The site on the DUF4430 domain-containing protein from Candidatus Magasanikbacteria posed a mixed chemical problem. Acidic side chains, small hydrophobic patches and an exposed strand edge lay close together, so a binder had to accommodate charge, shape and backbone hydrogen bonding at once. The binder here was a nanobody, numbered sequentially along its chain. All structures and outcomes below are model predictions, unverified by experiment.

Target sequence: MRVPRLLTLTLLILTFMGAGCSKPAAEVSYTYSVNIVTAVDQRDTRVAALQQEEVMMDELLHAVGIQSVAQPRGEEVVLTSFNNVIATKSKTWHLYINNTLTPLTQLEHMPVRASDTIEWKYESQ

Starting nanobody: QVQLQESGGGLVQAGESLRLSCAASGGTGSINYMGWFRQAPGKEREFVASISVSGGKTNAMDFVKGRFTISRDNSKNTLYLQMNSLKPEDTAVYYCAAFRGKRAVFSASSVDYWGQGTQVTVSS

In this first incumbent, or best design so far, CDR3 paired with the backbone of target S68 and A70, while framework F47 and M61 rested on target V69. Mutations always refer to the binder.

## Variant 1

N59->Y/A108->V replaced a CDR2 residue that grazed target Q67, V69 and N84, and a CDR3 residue lying against target P72. The pair appeared strongly unfavorable to predicted binding. No reliable pose emerged; either larger side chain may have crowded the interface.

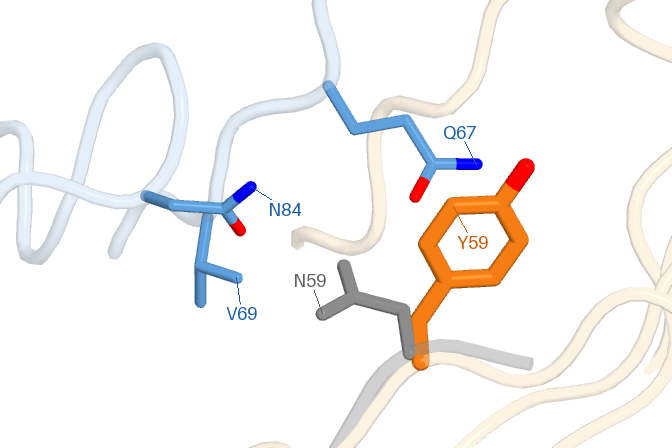
N59->Y near target Q67, V69 and N84, with the old side chain gray, the new one orange and target residues blue. These views use one predicted model apiece and draw its polar contacts as dashes; a bond that most other predictions lack is treated as absent in the text.

## Variant 2

V53->L/N59->Y/A108->E altered the same two positions and CDR2 V53, which had no stable target contact. This binder was predicted to engage less tightly than the incumbent. It docked differently, with Y59 on target S29 and A49, E108 brushing target T45, and L53 still free. The original site may have accommodated tyrosine or glutamate poorly.

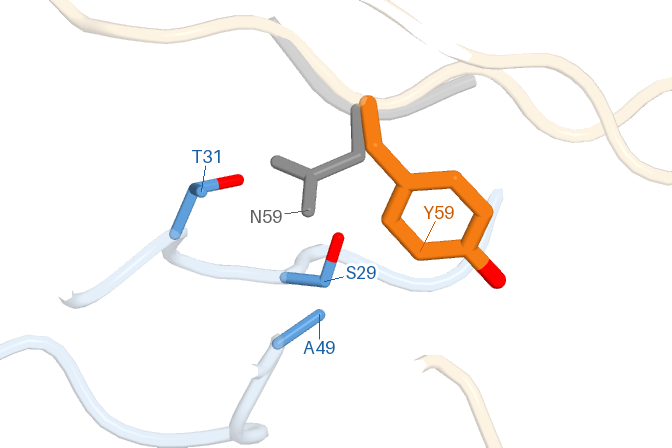
N59->Y with target S29, T31 and A49.

## Variant 3

S107->A/S109->T changed CDR3 serines that touched target A70 and P72, respectively, and hydrogen-bonded to the A70 backbone and target Q106. Carrying these, the binder was predicted to bind far worse. Its placement was uncertain, leaving the lost hydroxyl and added methyl as unseparated possible causes.

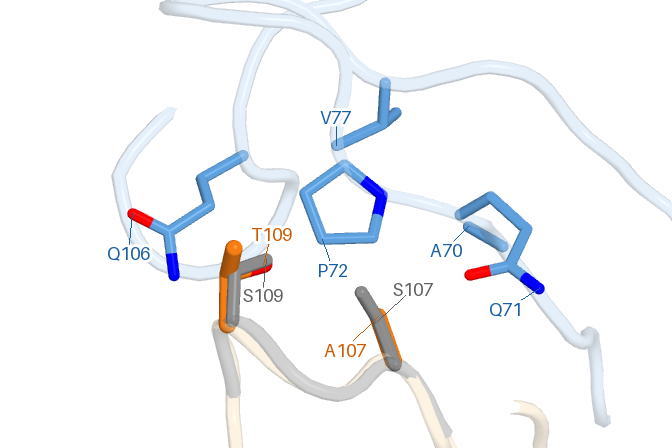
S107->A/S109->T near target A70, P72 and Q106.

## Variant 4

S107->A/S110->N again removed the hydroxyl bonded to target A70, along with the CDR3 serine bonded to target E108. The combination seemed highly detrimental to modelled binding. No dependable complex formed, perhaps because both polar anchors were disturbed together.

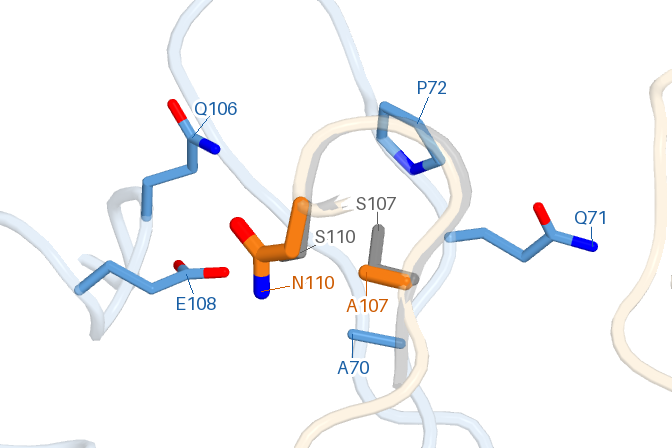
S107->A/S110->N near target A70, P72 and E108.

## Variant 5

F106->V/A108->P/S110->K replaced CDR3 residues contacting target Q67, P72 and E108, respectively; F106 also supplied the backbone pairing with target S68 and A70. Predicted engagement was much weaker than the incumbent's. The pose was unresolved. Proline's rigidity or the lost aromatic ring could have upset the paired loop.

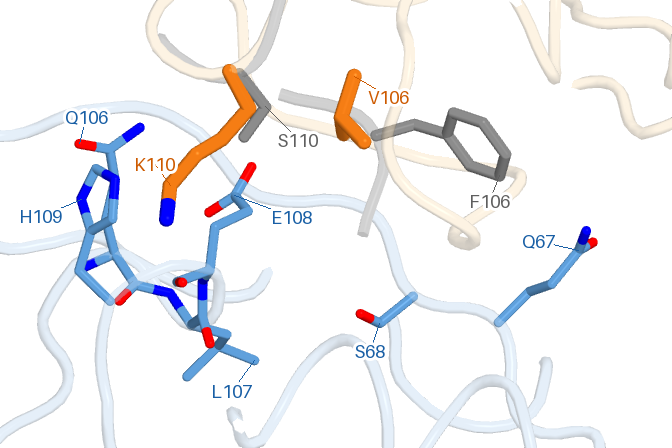
S110->K/F106->V near target Q67, S68 and E108.

## Variant 6

N59->L/R103->H/V105->I changed the lightly engaged N59, the CDR3 arginine salt-bridged to target D58 and E108, and a CDR3 valine against target D58 and L107. With these mutations, the binder was predicted to bind better, and it became the incumbent.

L59 packed against target Q67, and I105 reached target A70 and L107 while keeping its backbone bond to D58. H103 made a hydrogen bond to D58 in place of the salt bridges, and binder S109 lost its bond to target Q106. Better nonpolar packing plausibly outweighed these losses, although no mutation was tested alone.

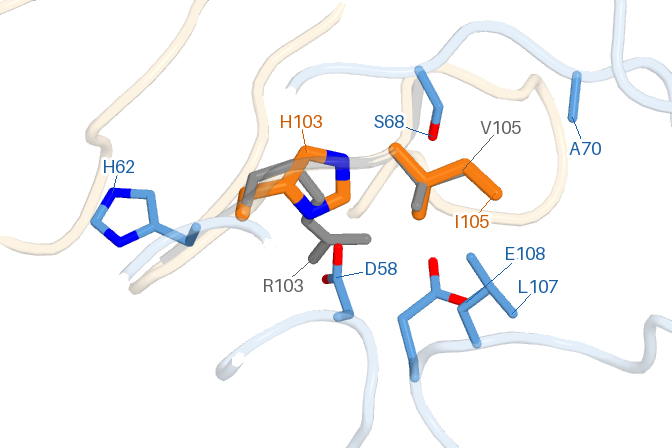
V105->I/R103->H with target D58, A70, L107 and E108.

## Variant 7

Y33->H/K102->L/S107->M replaced CDR1 Y33 and CDR3 K102, both against target H62, and the serine bonded to target A70. K102 also touched target E59. The set appeared very unfavorable to computed binding. No credible pose was found; removing a positive charge beside an acidic helix was one possible cost.

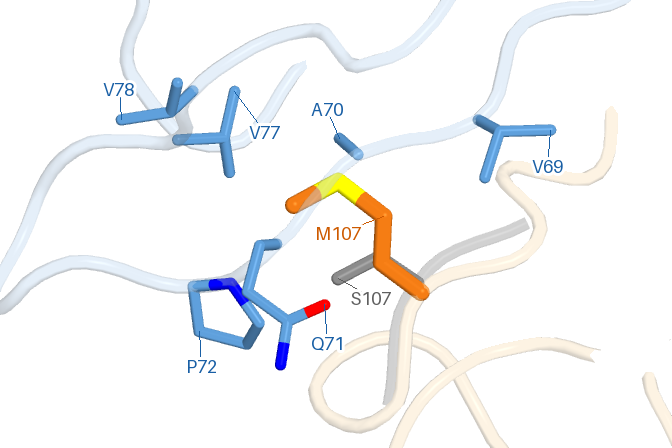
S107->M near target A70, Q71, P72 and V77.

## Variant 8

K57->A/L59->G/S110->K altered CDR2 K57, which skimmed target Q67, the leucine packed on Q67, and the serine bonded to target E108. The resulting binder was predicted to engage far less tightly.

K110 formed a salt bridge with target D58 and bonded to the E108 backbone, but A57 and G59 only grazed Q67. Despite some gains elsewhere, binder I105 and S107 lost their packing and hydrogen bond, respectively, at target A70, and framework E44 lost its salt bridge with target R73. The new charge pair apparently could not offset a loosened hold along the strand.

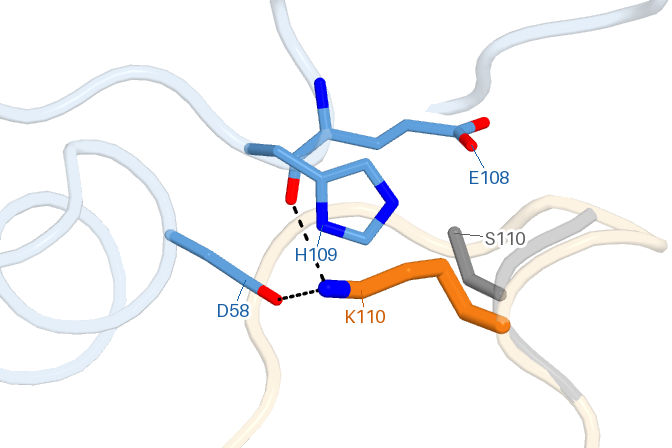
S110->K with target D58, E108 and H109.

## Variant 9

I105->V/S110->V shortened the side chain against target A70 and L107 and removed the hydroxyl bonded to target E108. So mutated, the binder was expected to bind much worse. It had no reliable pose. Because the starting design had docked with V105, the nonpolar valine at 110 was the likelier cause.

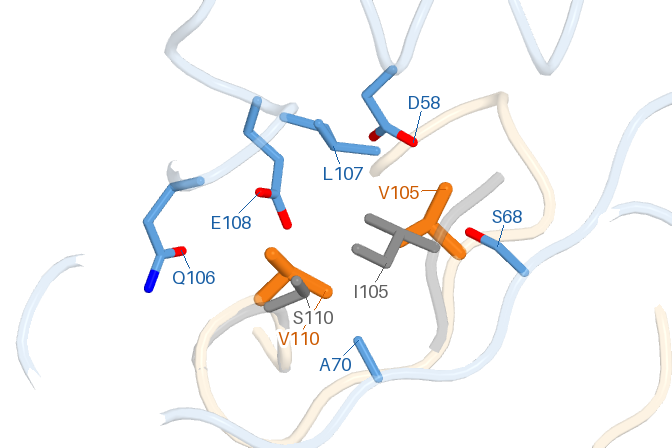
I105->V/S110->V near target D58, A70, L107 and E108.

## Variant 10

I105->T/F106->S put polar side chains in place of those packed on target A70, L107 and Q67. The change seemed unfavorable to predicted binding. The binder shifted, with T105 bonded to the backbone of target A63 and S106 paired with target V47. This suggested that hydrophobic bulk helped hold CDR3 on its original strand.

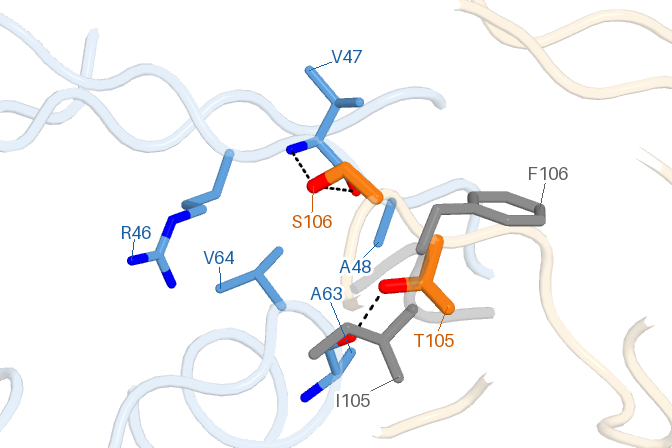
I105->T/F106->S with target V47 and A63.

## Variant 11

K57->Q/H103->R replaced the lysine skimming target Q67 and the histidine hydrogen-bonded to target D58. The binder bearing them was predicted to engage more tightly and became the incumbent.

R103 restored the salt bridge with D58, whereas Q57 made no lasting contact. Binder I105 moved from target A70 to L61, and the hydrogen bond to target E108 passed from binder S110 to S109. Arginine's full positive charge probably suited the aspartate better, though a contribution from Q57 could not be excluded.

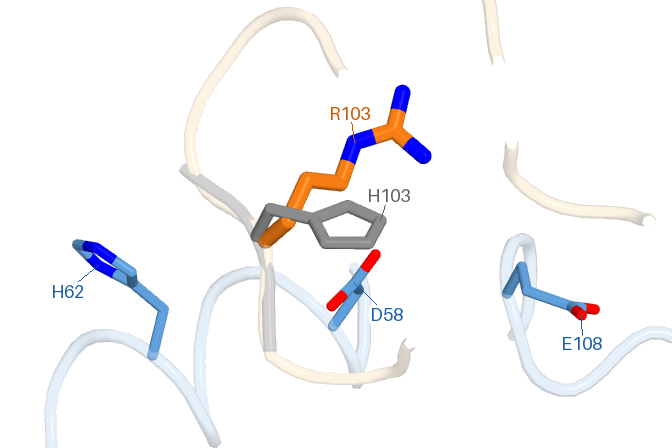
H103->R with target D58, H62 and E108.

## Variant 12

L59->E/K102->Y/A108->L changed residues resting on target Q67 and V69, on H62, and on P72, respectively. Carrying them, the binder was predicted to bind far worse. No trustworthy pose resulted. A carboxylate beside V69 or the extra bulk at P72 may have been responsible.

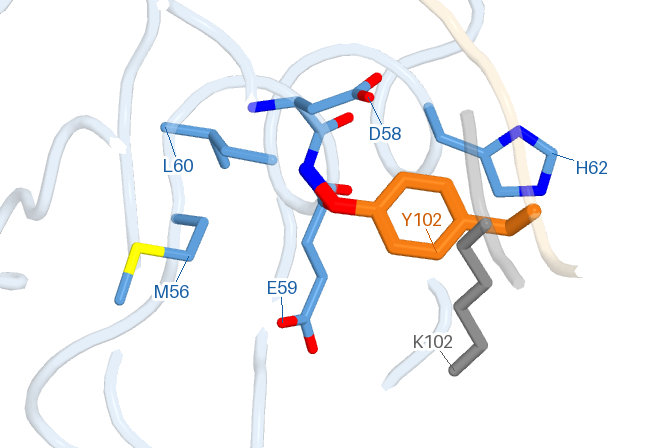
K102->Y near target D58, E59 and H62.

## Variant 13

A104->S/A108->K/S110->A altered the CDR3 alanine tucked against target L61 and H62 and backbone-bonded to target D58 and S68, plus the residues touching target P72 and E108. The set appeared strongly adverse to modelled binding. Docking was uncertain; a hydroxyl may have fitted poorly in the snug space beside L61.

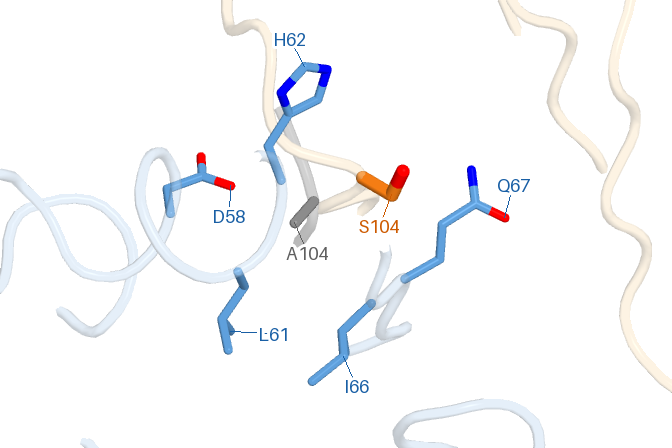
A104->S near target D58, L61 and H62.

## Variant 14

L59->R/F106->H replaced two hydrophobic residues against target Q67, of which L59 also covered target V69. Engagement was predicted to be much weaker than the incumbent's. No pose was dependable, consistent with this patch preferring nonpolar partners.

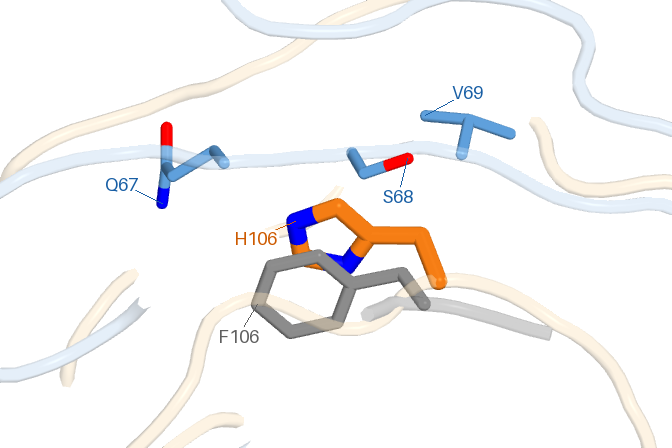
F106->H near target Q67, S68 and V69.

## Variant 15

K102->F/S107->I/S109->R changed the lysine on target H62 and the serines on target A70 and P72. Both serines bonded to target E108, and S107 also to the A70 backbone. With these, the binder was predicted to bind about as well as the incumbent, which was retained.

F102 stayed on H62, and I107 packed against target A70, Q71, P72, V77 and E108. R109 formed a salt bridge with E108 and bonded to the backbone of target G74 and E75, while binder A108 left P72. The gains apparently balanced the lost contacts, so neither K102's charge nor these hydroxyls were indispensable.

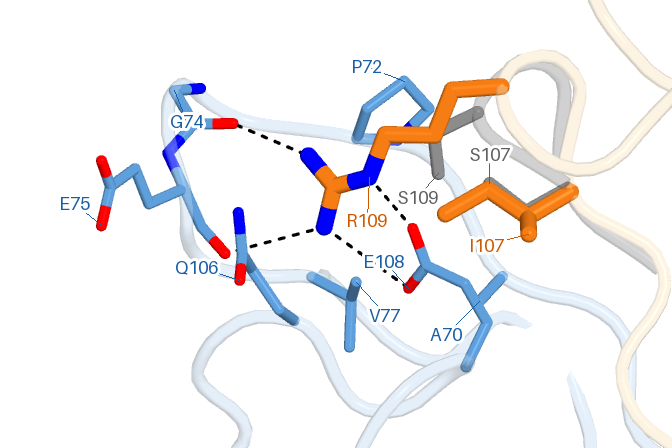
S107->I/S109->R with target A70, P72, E75, V77 and E108.

## Variant 16

R103->V/S109->G removed the salt bridge to target D58 and the serine contacting target P72 and E108. The pair seemed very unfavorable to predicted binding. The complex was unresolved, plausibly because both acidic residues lost a partner.

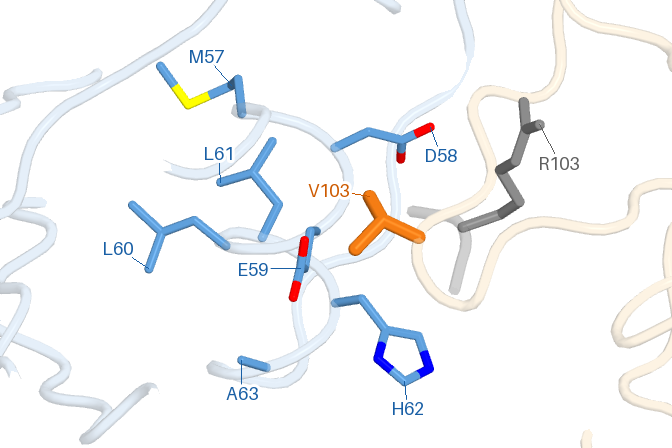
R103->V near target D58, E59 and H62.

## Variant 17

Y33->R/R103->Y/S110->A replaced the tyrosine packed and hydrogen-bonded against target H62, the arginine paired with target D58, and the serine touching target E108. This binder was predicted to engage far less tightly. No convincing pose emerged, and an arginine at 33 apparently did not make up for the one removed.

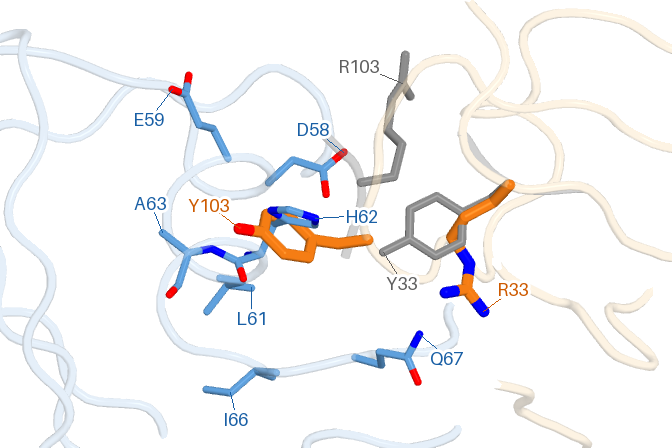
R103->Y/Y33->R near target D58, E59 and H62.

## Final design and site preferences

Variant 11 was the best overall, with a confidently modelled interface and much better predicted binding than the start, from which it differed by K57->Q/N59->L/V105->I.

Final nanobody: QVQLQESGGGLVQAGESLRLSCAASGGTGSINYMGWFRQAPGKEREFVASISVSGGQTLAMDFVKGRFTISRDNSKNTLYLQMNSLKPEDTAVYYCAAFRGKRAIFSASSVDYWGQGTQVTVSS

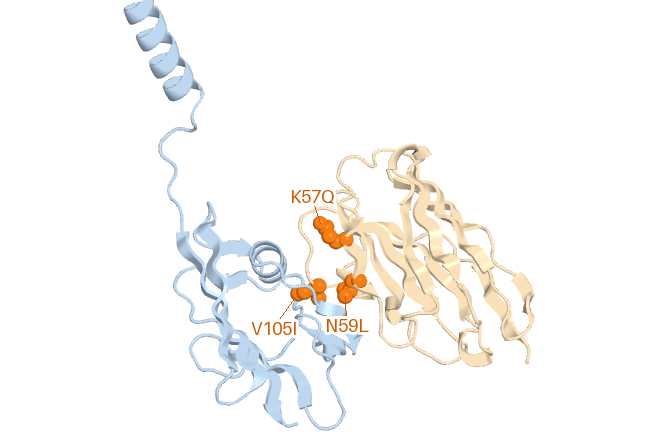
The final complex, with the target pale blue, the binder pale orange and side chains differing from the start as orange spheres.

The predictions favored a CDR3 paired with the backbone of target S68 and A70, with arginine at 103 facing target D58, a small A104, and hydrophobic I105 and F106 against target L61, L107 and Q67. Outside that loop, they favored leucine at 59 beside target Q67 and V69 and tyrosine at 33 against target H62. Framework F47 and M61 covered target V69 but were never varied.

Binder positions 102, 107 and 109 accepted larger residues in one combination that preserved packing and a partner for target E108. The predictions disfavored variants that replaced A108 or S110, placed charge, glycine or tyrosine at 59, put valine or tyrosine at 103, or made 105 or 106 polar. Because mutations always came in groups, these preferences remained inferences.